The target is an ASCH domain-containing protein from Enterobacterales: MTVDELQQKYPGAPAWGFGDSPHMADELGALVAYGTKRASCSDYHAWRQDGEPVLPGDYHIILNGAGEPLCVIRTHTLRLVKFCDVTEQLAALEGEGDLSLAYWRKEHEAFFTRAGCFSPDMPLMFEEFDLVERC

The starting design is a 78-residue minibinder: MTMEQRILVRLAMSAMKIKVIQHYIRQIIKENPDGEDKEFLENLIEELSEIKDKLTDAYATLLMLDDGFTTIEELLNN

Predicted starting complex, target first:
Amino acid sequence: MTVDELQQKYPGAPAWGFGDSPHMADELGALVAYGTKRASCSDYHAWRQDGEPVLPGDYHIILNGAGEPLCVIRTHTLRLVKFCDVTEQLAALEGEGDLSLAYWRKEHEAFFTRAGCFSPDMPLMFEEFDLVERC
Amino acid sequence: MTMEQRILVRLAMSAMKIKVIQHYIRQIIKENPDGEDKEFLENLIEELSEIKDKLTDAYATLLMLDDGFTTIEELLNN
Repeated sequence: MTVDELQQKYPGAPAWGFGDSPHMADELGALVAYGTKRASCSDYHAWRQDGEPVLPGDYHIILNGAGEPLCVIRTHTLRLVKFCDVTEQLAALEGEGDLSLAYWRKEHEAFFTRAGCFSPDMPLMFEEFDLVERC
Repeated sequence: MTMEQRILVRLAMSAMKIKVIQHYIRQIIKENPDGEDKEFLENLIEELSEIKDKLTDAYATLLMLDDGFTTIEELLNN
């Protein structure tokens, strides 16, 4: 199905890829489509200033690095949590690397540093989602 | 669920309904791009965006007061 066809099936669902590069979009998108990655987080201030911030109940169309649809997810939980307060349990839900908190911290500190917003006490919008369908 | 969580869920669901309404309005514009109603429909999308932004602001404010947590799994299964 094309993005347009998916947006007719899931009205209002935005289409996007995880991460800040086509390579990350491929890698993280595959984890979501396999059911391994069940959560994601963003800088709270970026979430607040987004024209279409995620809210519970929203459907999202996940794209690979080439902009092709991989799957559809639906957000069922949002948590406002500081970076330093992310637990082993929350980190494991993101499904990345060896699922450890140490891996999560290293990768997300690097990510938020590239984005220019990292601090240990930065507020995160931590979302949990279900895989609705694979493309 | 607490009353605060019930309010948060309804704010989120209302914003989602606005996104769906905007989708259908955009489909109408797409099907008749030179129609006389195009400017009116574009203004309606913007007015709906302003309402959606206020709902999101209310959601964010109440979320901070209610320990920063909302889930809709229970409502999705009903």

The site has three parts. The binder's first helix lies along the target's Asp4, Pro11, Gly57 and Asp58. Its second helix covers a mostly nonpolar patch formed by the target's Trp47, Leu55, Pro56 and Leu78, with Arg48 and Glu52 nearby. Binder residues 68 to 72 pair, backbone to backbone, with the target strand from His76 to Leu80. All structures and outcomes here are computed predictions, with no measured affinity behind them.

The first mutant, A15R, is far superior to the start by the score and becomes the running best. Ala15, on the binder's first helix, only grazes the target's Leu55. Arginine lies against that leucine, forms a salt bridge with the target's Asp58 and hydrogen-bonds to the backbone of its Pro53. The gain probably comes from matching a long aliphatic stem to a nonpolar surface and a charged tip to nearby oxygens.

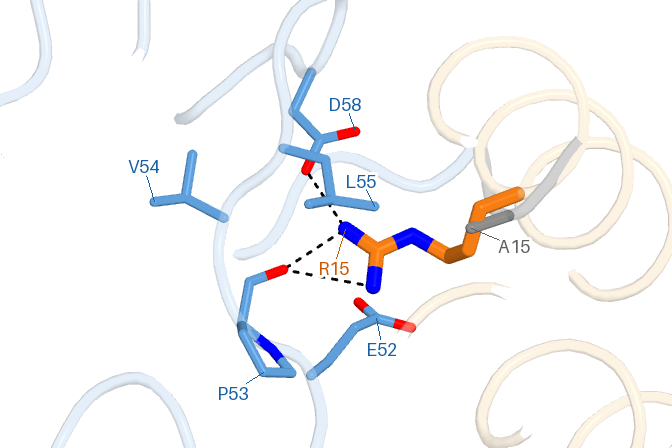
The A15R swap, with the old side chain in gray, the new one in orange and target residues including Pro53, Leu55 and Asp58 in blue. These views use one predicted model apiece and draw its polar contacts as dashes; some don't hold up in repeat predictions, and the text doesn't count them.

T56Y, made with Arg15 in place, is far inferior to the running best. Thr56, on the binder's second helix, rests against the target's Pro53. Tyrosine keeps that contact, reaches the target's Arg48 and hydrogen-bonds to its backbone. These added contacts do not explain the drop.

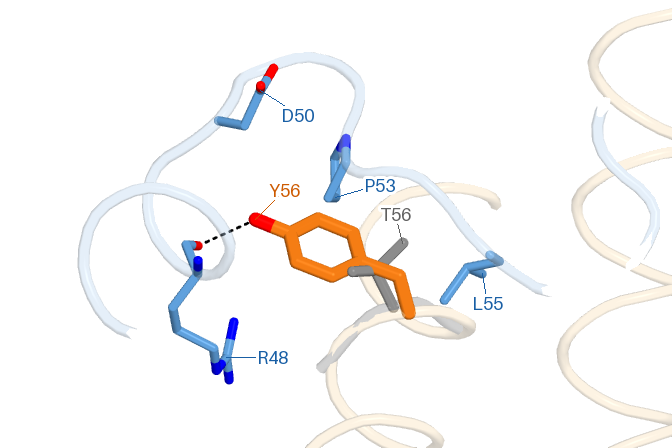
T56Y beside the target's Arg48, Asp50, Pro53 and Leu55.

The score puts K19E/V20F far below the running best. On the first helix, Lys19 forms salt bridges with the target's Glu52 and Asp58, whereas glutamate loses both and brings a negative charge close to that same Glu52. Binder position 20 touches the target's Pro11 as either valine or phenylalanine. Charge repulsion is a likely cause, though neither swap is tested alone.

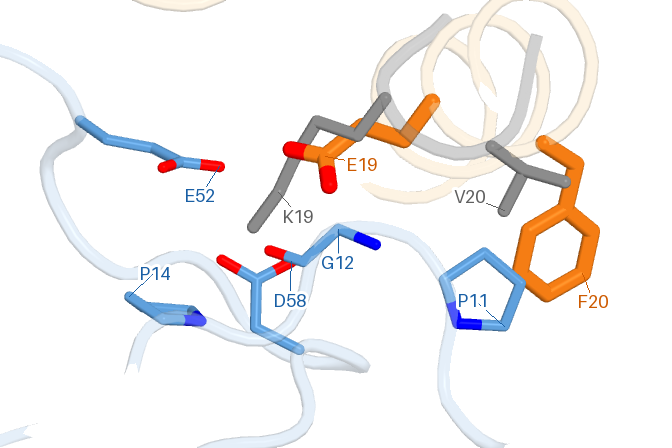
K19E/V20F with the target's Pro11, Gly12, Pro14, Glu52 and Asp58.

A12M/D57F is also inferior by a wide margin. On the first helix, Met12 meets the target's Leu55 and Pro56, just as alanine does. On the second, Phe57 replaces a salt bridge to the target's Arg48 with simple packing. The cost could come from the lost charge pair, from crowding at position 12, or from both.

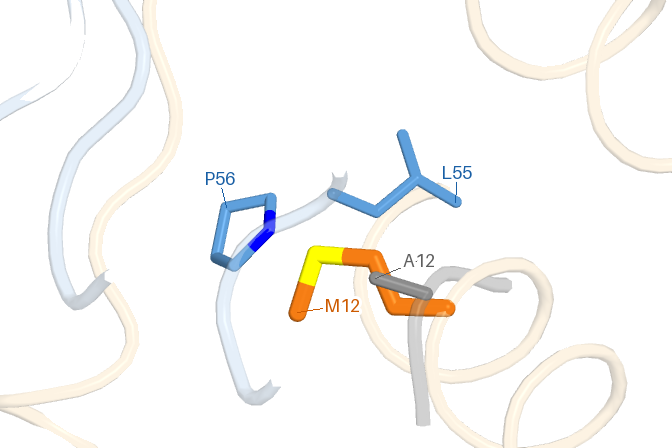
A12M next to the target's Leu55 and Pro56.

Y59F/E73K is superior by the score, and both swaps join Arg15 in the running best. On the second helix, Phe59 keeps tyrosine's contacts with the target's Trp47, Leu55, Pro56 and Leu78, a nonpolar setting that may prefer a ring without a hydroxyl. On the third helix, Lys73 leans on the target's His76, where Glu73 has no steady contact in the previous best. The two swaps arrive together, so the credit cannot be divided.

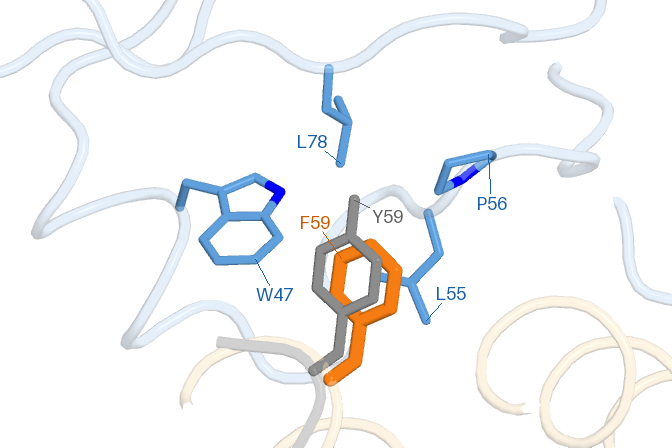
Y59F among the target's Trp47, Leu55, Pro56 and Leu78.

Against this new running best, G68H is inferior. Gly68, in the loop before the binder's strand, makes a backbone hydrogen bond with the target's Leu80. Histidine retains the bond and adds packing against that leucine, but the binder's Phe59 loses contact with the target's Trp47. Glycine may allow a loop shape that seats the neighboring helix better.

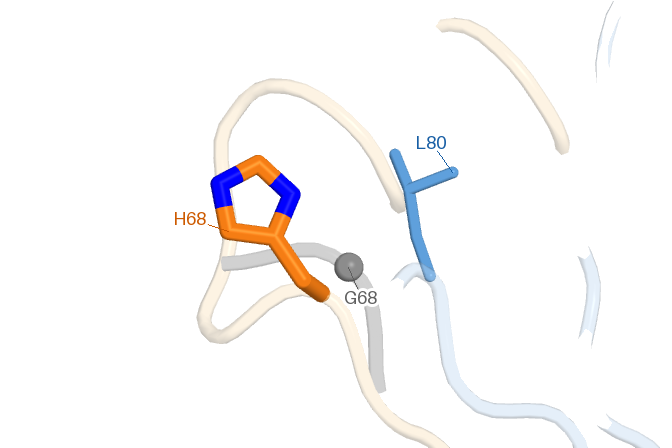
G68H alongside the target's Leu80.

The mutant T70Y proves inferior by the score. Thr70, on the binder's strand, pairs with the backbone of the target's Leu78, and tyrosine does the same while also reaching the target's Pro56. Meanwhile the binder's Ala12 loses Pro56 and its Phe59 loses the target's Trp47, which suggests that the large ring displaces existing packing.

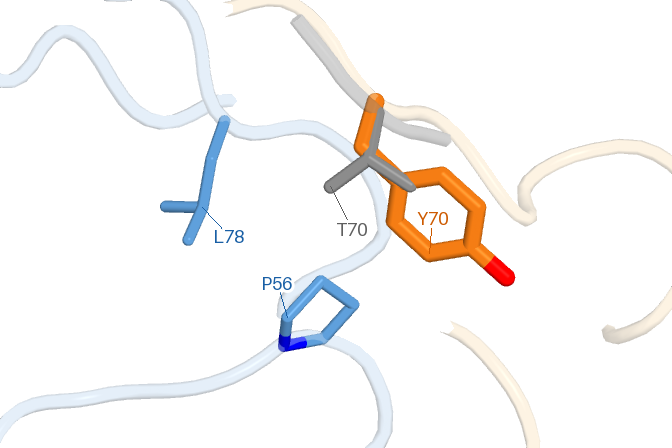
T70Y with the target's Pro56 and Leu78.

T71S is about level with the running best and is not carried forward. Like threonine, serine at this strand position hydrogen-bonds to the target's Thr77 and the backbone of its His76, and stays in close contact with Thr77. The threonine methyl group appears to add little.

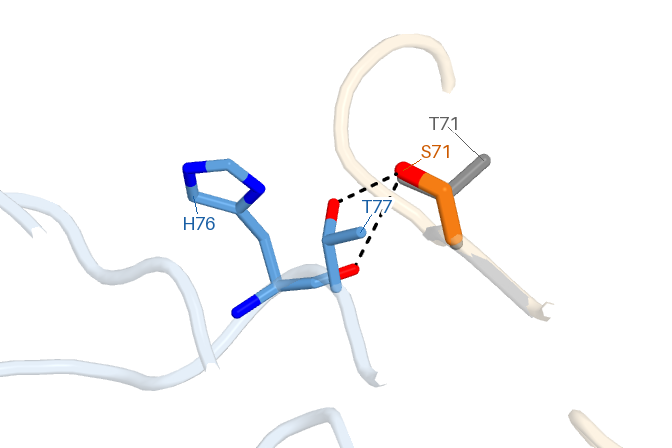
T71S facing the target's His76 and Thr77.

Q27A/T71H gives an inferior mutant. Alanine removes the hydrogen bond from Gln27, on the binder's first helix, to the target's Gln8. His71 gives up both of threonine's hydrogen bonds and only brushes the target's His76 and Thr77. A ring may fit poorly beside the paired strands, but either swap could be responsible.

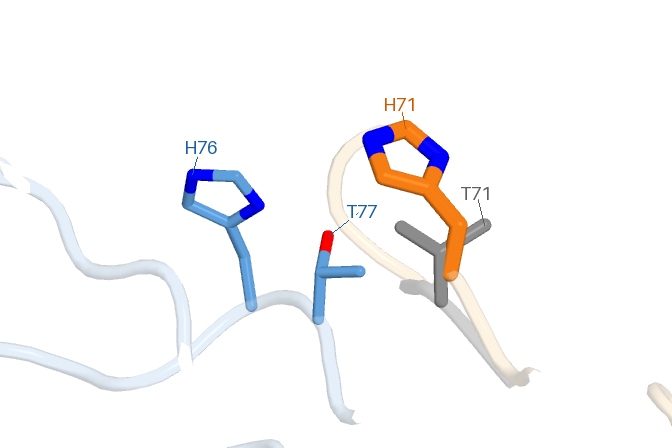
T71H near the target's His76 and Thr77.

With L44I the score is essentially unchanged, and leucine stays. Neither side chain at this second-helix position makes lasting contact with the target, so a neutral result is reasonable for so conservative a swap.

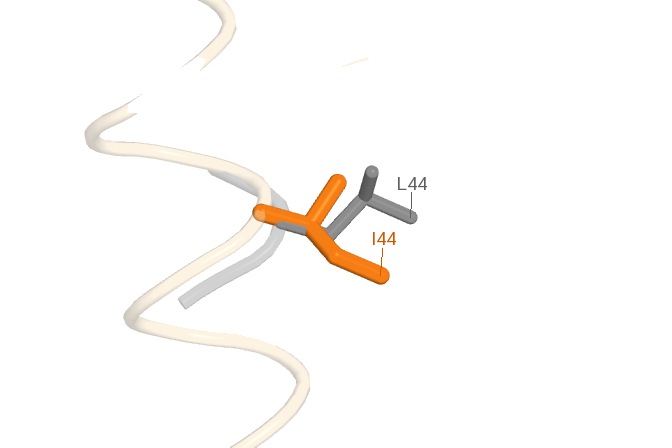
L44I, with no target residue close enough to be drawn.

F59Y/L76F is inferior to the running best. Tyr59 restores the hydroxyl and touches the same target residues as phenylalanine. On the third helix, Phe76 settles against the target's Arg74 and His76, which the binder's Leu76 hardly reaches. The result agrees with a preference for phenylalanine at 59, although a second swap again prevents a clean assignment.

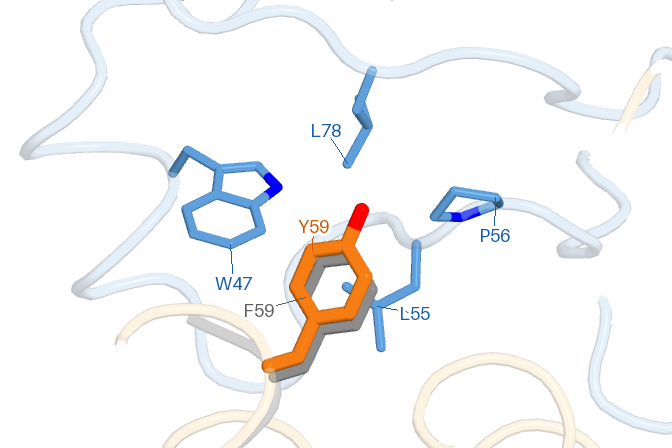
F59Y amid the target's Trp47, Leu55, Pro56 and Leu78.

T71N roughly ties with the running best, which keeps threonine. Asparagine retains the hydrogen bond and packing with the target's Thr77 but drops the bond to the backbone of its His76. Taken with serine and histidine, this suggests that the interaction with Thr77 is the more useful one.

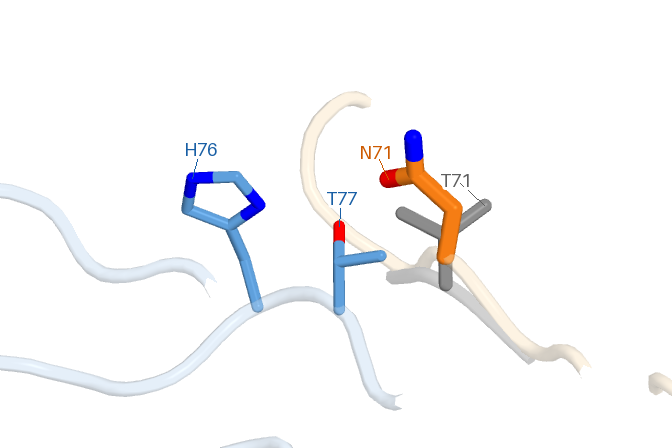
T71N beside the target's His76 and Thr77.

By the score, L63K is far inferior. Leu63, on the binder's second helix, makes only glancing contact with the target's Met125. Lysine lies loosely near the target's Leu78, Leu80 and Met125, and the backbone bond between the binder's Gly68 and that Leu80 disappears. An unpaired charge in these nonpolar surroundings probably disturbs the end of the strand pairing.

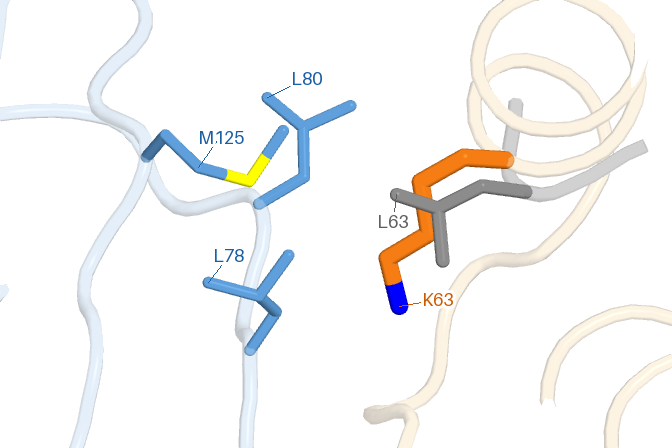
L63K with the target's Leu78, Leu80 and Met125.

F59L likewise falls far short of the running best. Phenylalanine spans the target's Trp47, Leu55, Pro56 and Leu78, while leucine holds only Leu55. Hydrophobic character alone seems insufficient here, and the patch appears to need the reach and flat face of an aromatic ring.

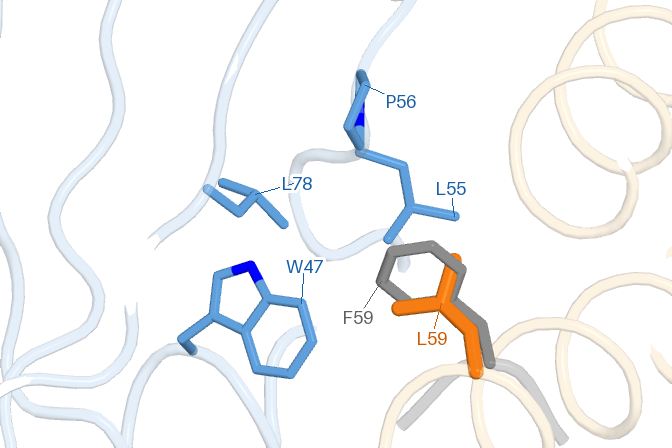
F59L and the target's Trp47, Leu55, Pro56 and Leu78.

K52E/F69M yields a far inferior mutant. The binder's Lys52, on the second helix, forms a salt bridge with the target's Glu52. Glutamate loses it, and the binder's Lys19 loses its bridge to the same residue. On the strand, Met69 keeps phenylalanine's contacts with the target's Thr77 and Arg79. The charge reversal is therefore the likelier cause, though it is not isolated.

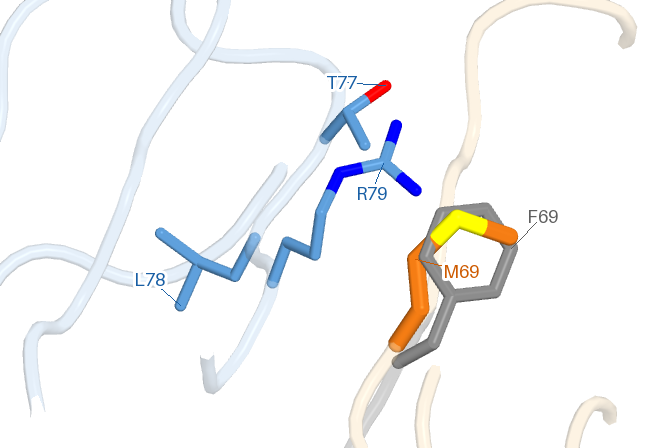
F69M against the target's Thr77, Leu78 and Arg79.

H23W is neither superior nor inferior to any clear degree, so histidine remains. His23, on the first helix, contacts the target's Gln8 and Pro11, and tryptophan extends this to Gln7 and Gly12. However, the binder's Lys19, Gln27 and Lys30 lose their respective contacts with the target's Gly12, Gln8 and Asp4. The gains and losses may cancel.

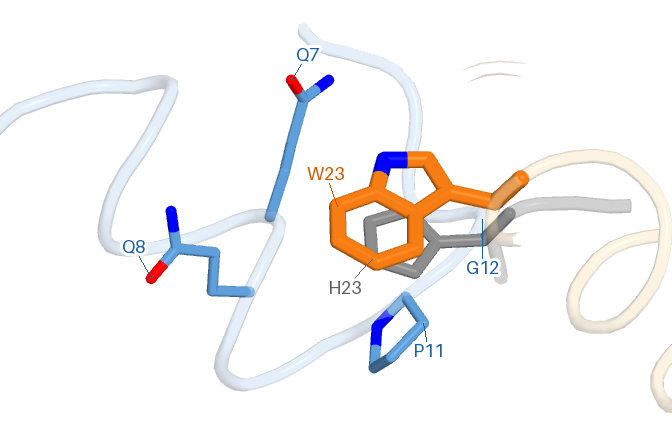
H23W by the target's Gln7, Gln8, Pro11 and Gly12.

K30N leaves the score about where it is and is not adopted. Lys30, on the first helix, forms a salt bridge with the target's Asp4, while asparagine has no steady partner. This bridge seems dispensable, perhaps because it lies at the rim of the site, where water screens charges.

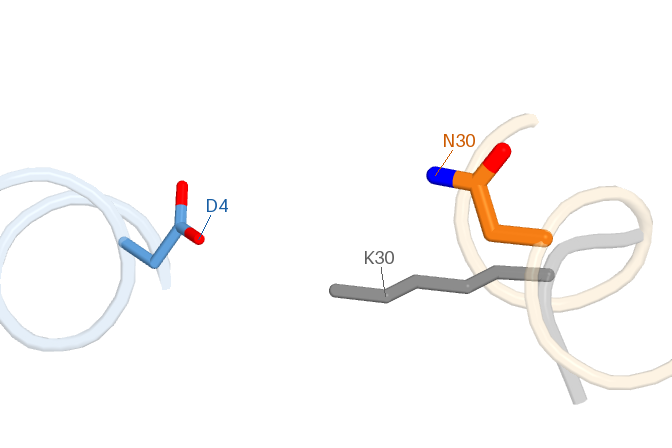
K30N near the target's Asp4.

The overall best is A15R/Y59F/E73K, far superior to the start by the score and with a confidently predicted interface: MTMEQRILVRLAMSRMKIKVIQHYIRQIIKENPDGEDKEFLENLIEELSEIKDKLTDAFATLLMLDDGFTTIKELLNN

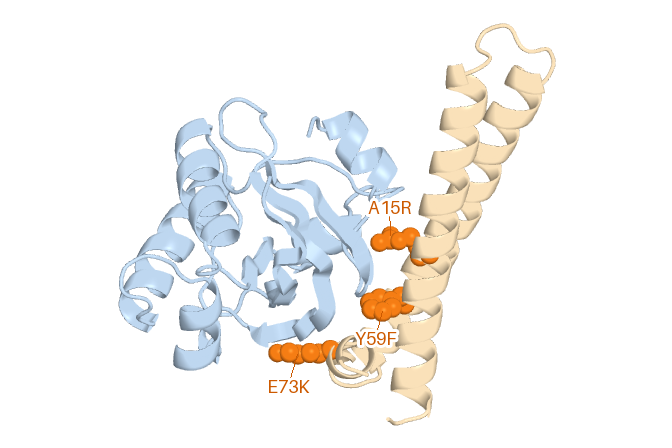
The final complex, with the target in pale blue, the binder in pale orange and the side chains changed by A15R/Y59F/E73K as orange spheres.

The predictions favor a binder that presents positive charge to the target's Glu52 and Asp58. Arginine at binder position 15 has the clearest support, while the case for Lys19 and Lys52 rests on double mutants. They also favor an aromatic ring at 59, probably phenylalanine, over the target's Trp47, Leu55, Pro56 and Leu78, with nonpolar leucine at 63. Along the target strand, the favored designs keep the backbone pairing, with glycine at binder position 68, threonine at 70 and a small hydrogen-bonding side chain at 71. The binder's Ala12, Asp57 and Lys73 are worth retaining, though their separate contributions are unknown.

The changes to avoid, as modelled, are acidic residues facing the target's Glu52, lysine at 63, a smaller aliphatic side chain at 59, and bulky rings at 56, 68 or 70, even when they add contacts. Binder positions 23, 30 and 44 tolerate the swaps tried, with no predicted gain in binding.